Biochemist: The target is a bacterial response regulator receiver domain-containing protein: MVQAPTLLLIDDDADDQEIFSIALQNISTLIRFVISDNCKEALEKLTKDKMFKPDFIFLDLNMPGMSGSQCLAEIKKQKRLKHIPVIIYTTSSGQRDKEETKKLGANYFLTKPTDINKLITILKKILSGEEKFVEAQ

The starting binder is a nanobody, numbered sequentially along its chain: QVQLVESGGGVVQPGRSLRLSCAASGFTLNNYTLGWYRQAPGKQRELVAYIIVAINIKRYADSVKGRFTISRDNSKNTMYLQMNSLKPEDTAVYYCARIDSDPDDGDYWGQGTQVTVSS

The two are predicted to dock like this:
Amino acid sequence: MVQAPTLLLIDDDADDQEIFSIALQNISTLIRFVISDNCKEALEKLTKDKMFKPDFIFLDLNMPGMSGSQCLAEIKKQKRLKHIPVIIYTTSSGQRDKEETKKLGANYFLTKPTDINKLITILKKILSGEEKFVEAQ
Amino acid sequence: QVQLVESGGGVVQPGRSLRLSCAASGFTLNNYTLGWYRQAPGKQRELVAYIIVAINIKRYADSVKGRFTISRDNSKNTMYLQMNSLKPEDTAVYYCARIDSDPDDGDYWGQGTQVTVSS
């Protein structure tokens, strides 16, 4: 049996979820896409099922309840999960958010693009490992 | 005229290595998923490995994990399968294919190359 590559999106906005799904389908229909509307739900999935290990986590900072930064910190505390690449995927573009999330262990900071073609282009680079945090990665 | 041509098969002793090649023509690899399959005598064809070329994501069947490595060279428009620590149960005809949406069914196939692992 060959396991499908799996991407988890943690984002409460249904329109952003749909746009992300369309972008992923444009890249490959073989990517398993899992959505959590909030961090509590995501952490339950990640901790409850030890066989659930996404290859990537995309995390919105602006969610009700537990903030995206708190969520990132919780994921990075777990030995099994801390090595999963976490990409911040948010409307924010502030330098402080970028610095804070980098210190907490995020692999990249992606300000939500204005159109789907830009999203597809940058997702290809992120998923292939060509885009990493600011220090010329 | 999409075409896939496998090469590199042969007869080897257990524990040895082979590298298979899949030369593609009629398309460039970049925007496609490519896979290696095998069919042993009397068995159904099974997926061995695939690569989502645009994002360089690779997946392997459990039976070959840690022994086989899929790769490609875009400048030669060629995909490879490095097969290490070969076992008699790896004996099969190996095919490369272009995968559209279902990894159980490719849309274009090569003719196959025989790999035989025997003591």

Structural biologist: All structures and outcomes here are computational predictions, with no experimental confirmation.

Biochemist: What happens with I to F at position 52 and N to S at position 56, in the binder's CDR2?

Structural biologist: Predicted affinity falls sharply, so the starting design remains our baseline, the best so far. Binder I52 originally rests against target S28, while N56 has no consistent partner. The mutant cannot be placed reliably, leaving its contacts unknown. Phenylalanine may be too bulky here.

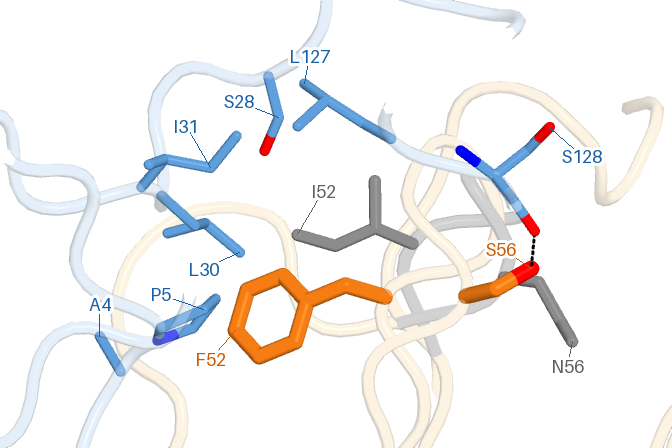
I to F at position 52 and N to S at position 56, with old side chains gray, new ones orange, and target residues including P5, S28 and I31 blue. Throughout, dashed lines are the polar contacts of just the one model drawn; the description keeps to bonds found in a majority of the models.

Biochemist: And P to W at position 103 with G to P at position 106, in CDR3?

Structural biologist: That gives a predicted gain and becomes the baseline. Binder P103 touched target L30, and the broad tryptophan ring reaches both L30 and A4. Binder Y50 and I52 shift from target L30 and S28, respectively, to P5, and Y50 takes over from binder R59 in hydrogen bonding to the target's Q3 backbone. Position 106 makes no lasting contact either way. Extra nonpolar packing could help, as could a loop stiffened by P106.

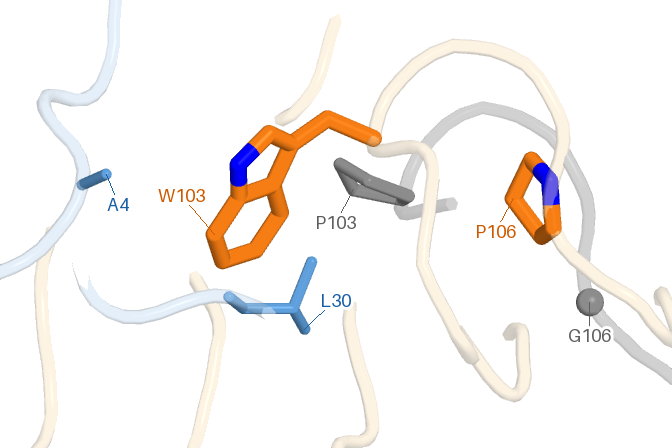
P to W at position 103 and G to P at position 106, with target A4 and L30.

Biochemist: What about S to D at position 101 and D to N at position 105, in the same loop?

Structural biologist: The modelled interaction gets stronger, and both substitutions are carried forward. The contacts don't show why: before and after, binder residue 101 only grazes target T29 and L30, and residue 105 has no regular partner. Relocating a negative charge might suit the loop.

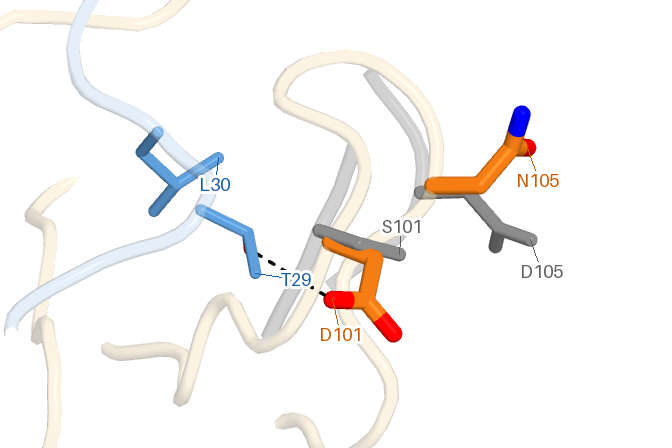
S to D at position 101 and D to N at position 105, with target T29 and L30.

Biochemist: How does I to F at position 52 fare with I to D at position 55, in CDR2?

Structural biologist: It's a large predicted loss. Binder I55 lay against a helical patch of target I27, K124, L127 and S128, whereas aspartate merely brushes S128. A short, charged side chain probably suits that largely nonpolar surface poorly. Binder F52 keeps target P5 and adds S28 and I31, but binder D100 loses its backbone hydrogen bond to target T29.

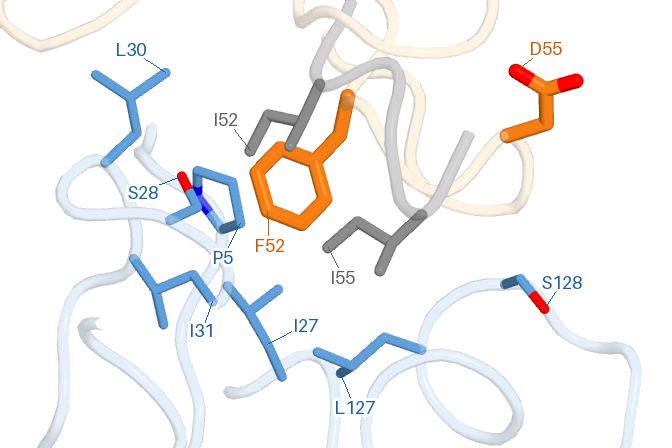
I to F at position 52 and I to D at position 55, with target P5, I27, S28, I31, L127 and S128.

Biochemist: Take Y to M at position 50 in CDR2, plus D to Y at position 101 in CDR3.

Structural biologist: Predicted affinity decreases steeply. Binder Y50 lay against target V2 and P5 and hydrogen bonded to the Q3 backbone. Methionine lacks that hydroxyl, and tyrosine at 101 adds bulk beside target T29 and L30. No dependable arrangement emerges, and either substitution could be responsible.

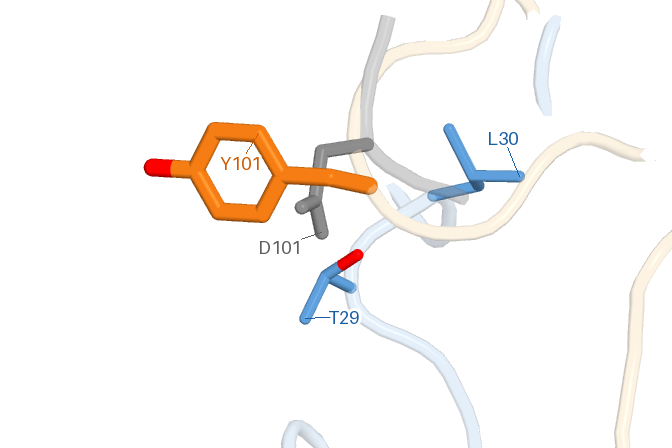
D to Y at position 101, overlaid on the earlier design's pose, with target T29 and L30.

Biochemist: What comes of D to G at position 101 and P to A at position 106, in CDR3?

Structural biologist: A much weaker modelled interaction, which the contacts hardly explain. The backbone hydrogen bond to target T29 passes from binder D100 to G101, and A106, like the proline, has no stable contact. Both substitutions allow more backbone freedom, so the loop may become too flexible.

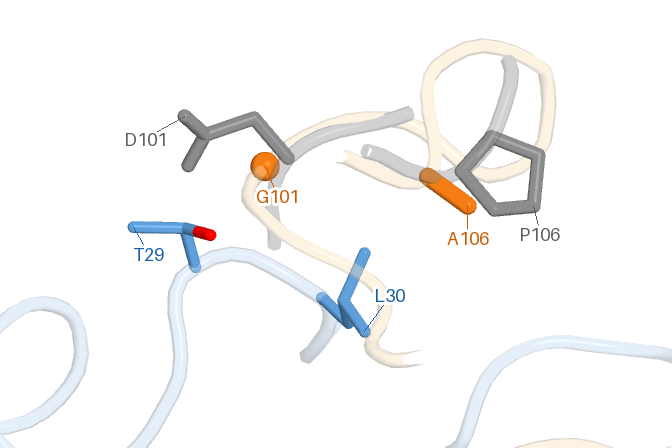
D to G at position 101 and P to A at position 106, with target T29 and L30.

Biochemist: And N to D at position 31 in CDR1, with D to L at position 102 in CDR3?

Structural biologist: The predicted loss is large. Binder N31 only skimmed target K124, as binder D102 did target L30. An acid near lysine and a leucine near leucine sound compatible, yet the mutant finds no convincing placement. Such faint original contacts leave the cause unclear.

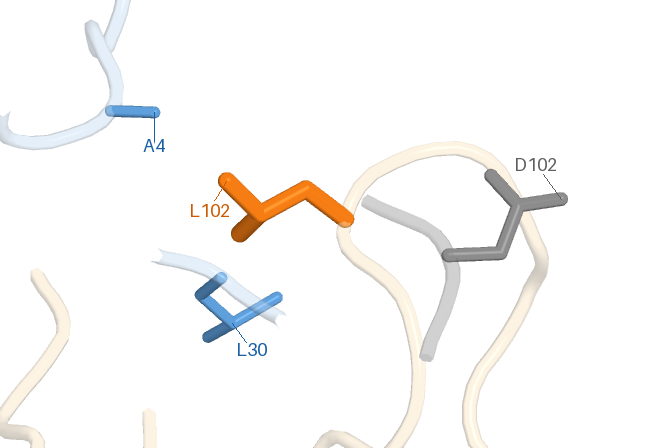
D to L at position 102, with target A4 and L30.

Biochemist: Suppose D to L at position 102 comes with I to Q at position 55, in CDR2.

Structural biologist: Predicted affinity again drops a long way, and the binding geometry is uncertain. Glutamine puts a polar amide where isoleucine met target I27 and L127, which may be costly. But both mutants carrying binder L102 fare badly, so it could share the blame.

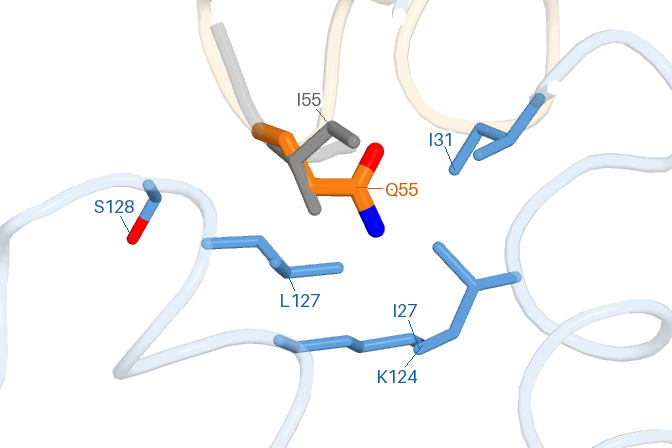
I to Q at position 55, overlaid on the earlier design's pose, with target I27, K124, L127 and S128.

Biochemist: What about two aromatics in CDR2, I to F at position 52 and I to Y at position 55?

Structural biologist: The modelled interaction gets far weaker. The isoleucines met target P5 and the helical patch, respectively, while the rings have no reliable placement. Crowding is plausible. All three mutants with binder F52 lose heavily, though it never appears alone.

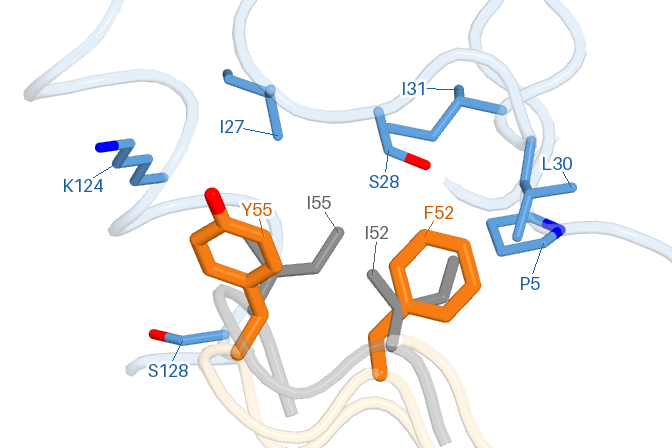
I to F at position 52 and I to Y at position 55, with target P5, I27, S28, K124 and S128.

Biochemist: And I to R at position 57 in CDR2, with I to P at position 99 in CDR3?

Structural biologist: That brings a heavy predicted loss and no trustworthy complex. Binder I57 sat against target P5, and binder I99 against target L30, both hydrophobic pairings. Arginine's charge might spoil the first, and proline might distort the backbone at the second.

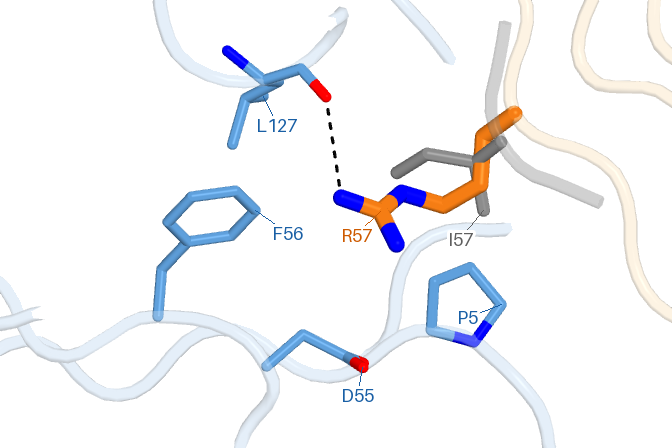
I to R at position 57, with target P5, D55, F56 and L127.

Biochemist: How about Y to I at position 50 and R to F at position 59, in CDR2?

Structural biologist: Predicted affinity decreases greatly. Binder R59 formed a salt bridge with target D55, and binder Y50 hydrogen bonded to the target's Q3 backbone. The new contacts are unresolved, but neither nonpolar replacement can supply those interactions, which may explain the drop.

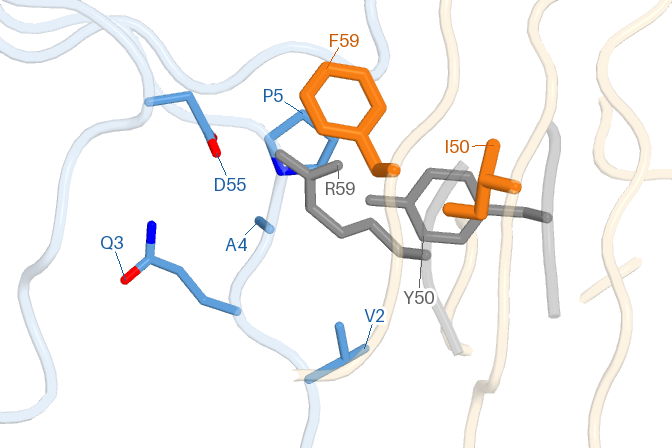
Y to I at position 50 and R to F at position 59, with target V2, Q3, P5 and D55.

Biochemist: In that loop, what do I to L at position 55 and R to Y at position 59 do?

Structural biologist: They weaken the modelled interaction severely, leaving the nanobody's placement in doubt. Tyrosine cannot replace the salt bridge to target D55. Leucine stays hydrophobic but branches differently from isoleucine, so it might also fit less well against target I27 and L127.

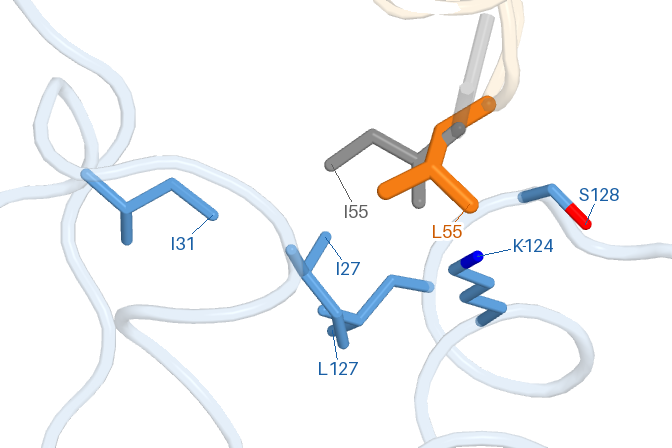
I to L at position 55, overlaid on the earlier design's pose, with target I27, K124, L127 and S128.

Biochemist: And D to L at position 100 with D to N at position 101, in CDR3?

Structural biologist: Predicted affinity is essentially unchanged, and the baseline stays. Binder L100 keeps the backbone hydrogen bond to target T29, and binder N101 still lightly touches T29 and L30. A backbone bond needn't depend on the side chain, and neither negative charge appears essential.

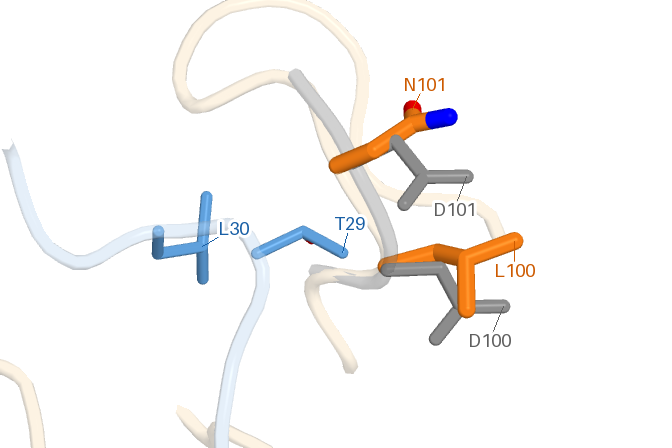
D to L at position 100 and D to N at position 101, with target T29 and L30.

Biochemist: What follows from R to K at position 59 in CDR2 and D to I at position 102 in CDR3?

Structural biologist: A steep predicted loss, with no well-defined complex. Lysine keeps the charge but lacks arginine's reach and forked end, which may matter for pairing with target D55. Alternatively, binder D102 may support its loop despite scarcely meeting target L30, since every mutant making it hydrophobic suffers.

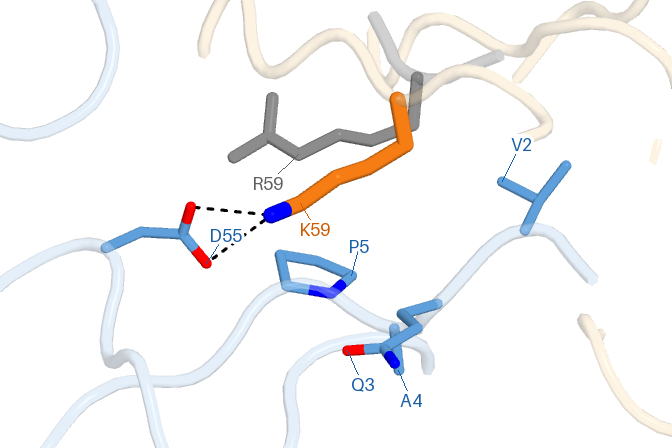
R to K at position 59, with target V2, Q3, P5 and D55.

Biochemist: Consider I to N at position 99 and W to Y at position 103, in CDR3.

Structural biologist: The modelled interaction becomes much weaker. Binder I99 and W103 both covered target L30, with W103 also on A4. The mutant's arrangement is unclear, but a polar asparagine and a smaller ring would probably cover that hydrophobic spot less well.

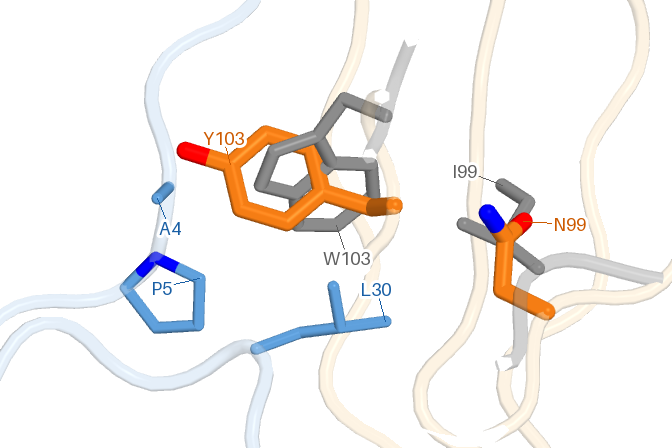
I to N at position 99 and W to Y at position 103, overlaid on the earlier design's pose, with target A4, P5 and L30.

Biochemist: And Y to L at position 50 with I to V at position 55, in CDR2?

Structural biologist: Predicted affinity increases, making this the baseline. Binder V55 keeps target I27, K124 and L127 but releases S128. Binder L50 only grazes target V2, giving up P5 and the Q3 hydrogen bond, while binder R59 gains contact with P5. Binder I52, I99 and D100 lose their contacts with target P5, L30 and T29, respectively. These changes, mostly losses, don't readily explain the gain. Valine's isoleucine-like branching may preserve the fit, and Y50 is evidently dispensable here, but neither substitution can be credited alone.

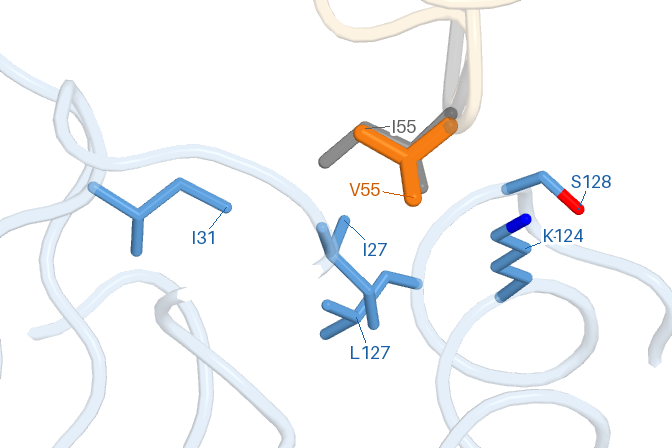
I to V at position 55, with target I27, I31, K124, L127 and S128.

Biochemist: Which design comes out best overall?

Structural biologist: That one, with a large predicted gain over the start. It carries L50, V55, D101, W103, N105 and P106: QVQLVESGGGVVQPGRSLRLSCAASGFTLNNYTLGWYRQAPGKQRELVALIIVAVNIKRYADSVKGRFTISRDNSKNTMYLQMNSLKPEDTAVYYCARIDDDWDNPDYWGQGTQVTVSS

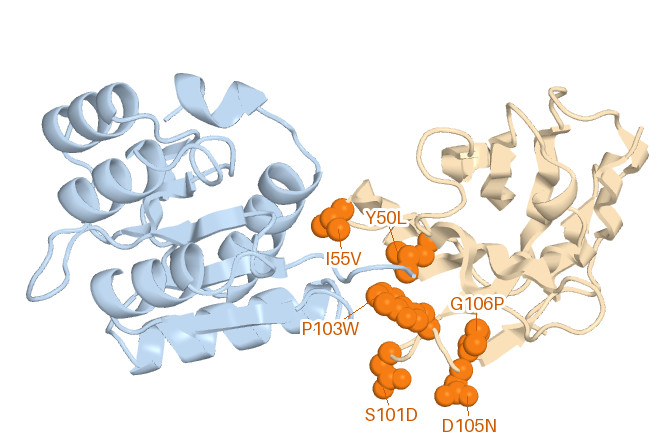
The whole final complex, with the target pale blue, the binder pale orange, and side chains that differ from the start as orange spheres.

Biochemist: So what does this target want from a binder?

Structural biologist: The predictions favor compact, branched hydrophobic side chains in CDR2. In the final complex, V55 meets target I27, K124 and L127, I52 meets S28, and I57 meets P5. They also favor arginine at binder position 59, which there pairs with target D55 and hydrogen bonds to the Q3 backbone, and a large aromatic at 103, against target V2 and A4. Binder T33 covers target L30, while framework L47 touches target V2 and framework D62 shares a backbone hydrogen bond with target M1.

The favored CDR3 keeps I99, D102 and P106, with some latitude at 100 and 101. The predictions argue against polar or bulky residues at binder position 55, phenylalanine at 52, arginine at 57, replacing R59, and hydrophobic residues at 102. Because every substitution comes paired with another, each of these preferences is an inference.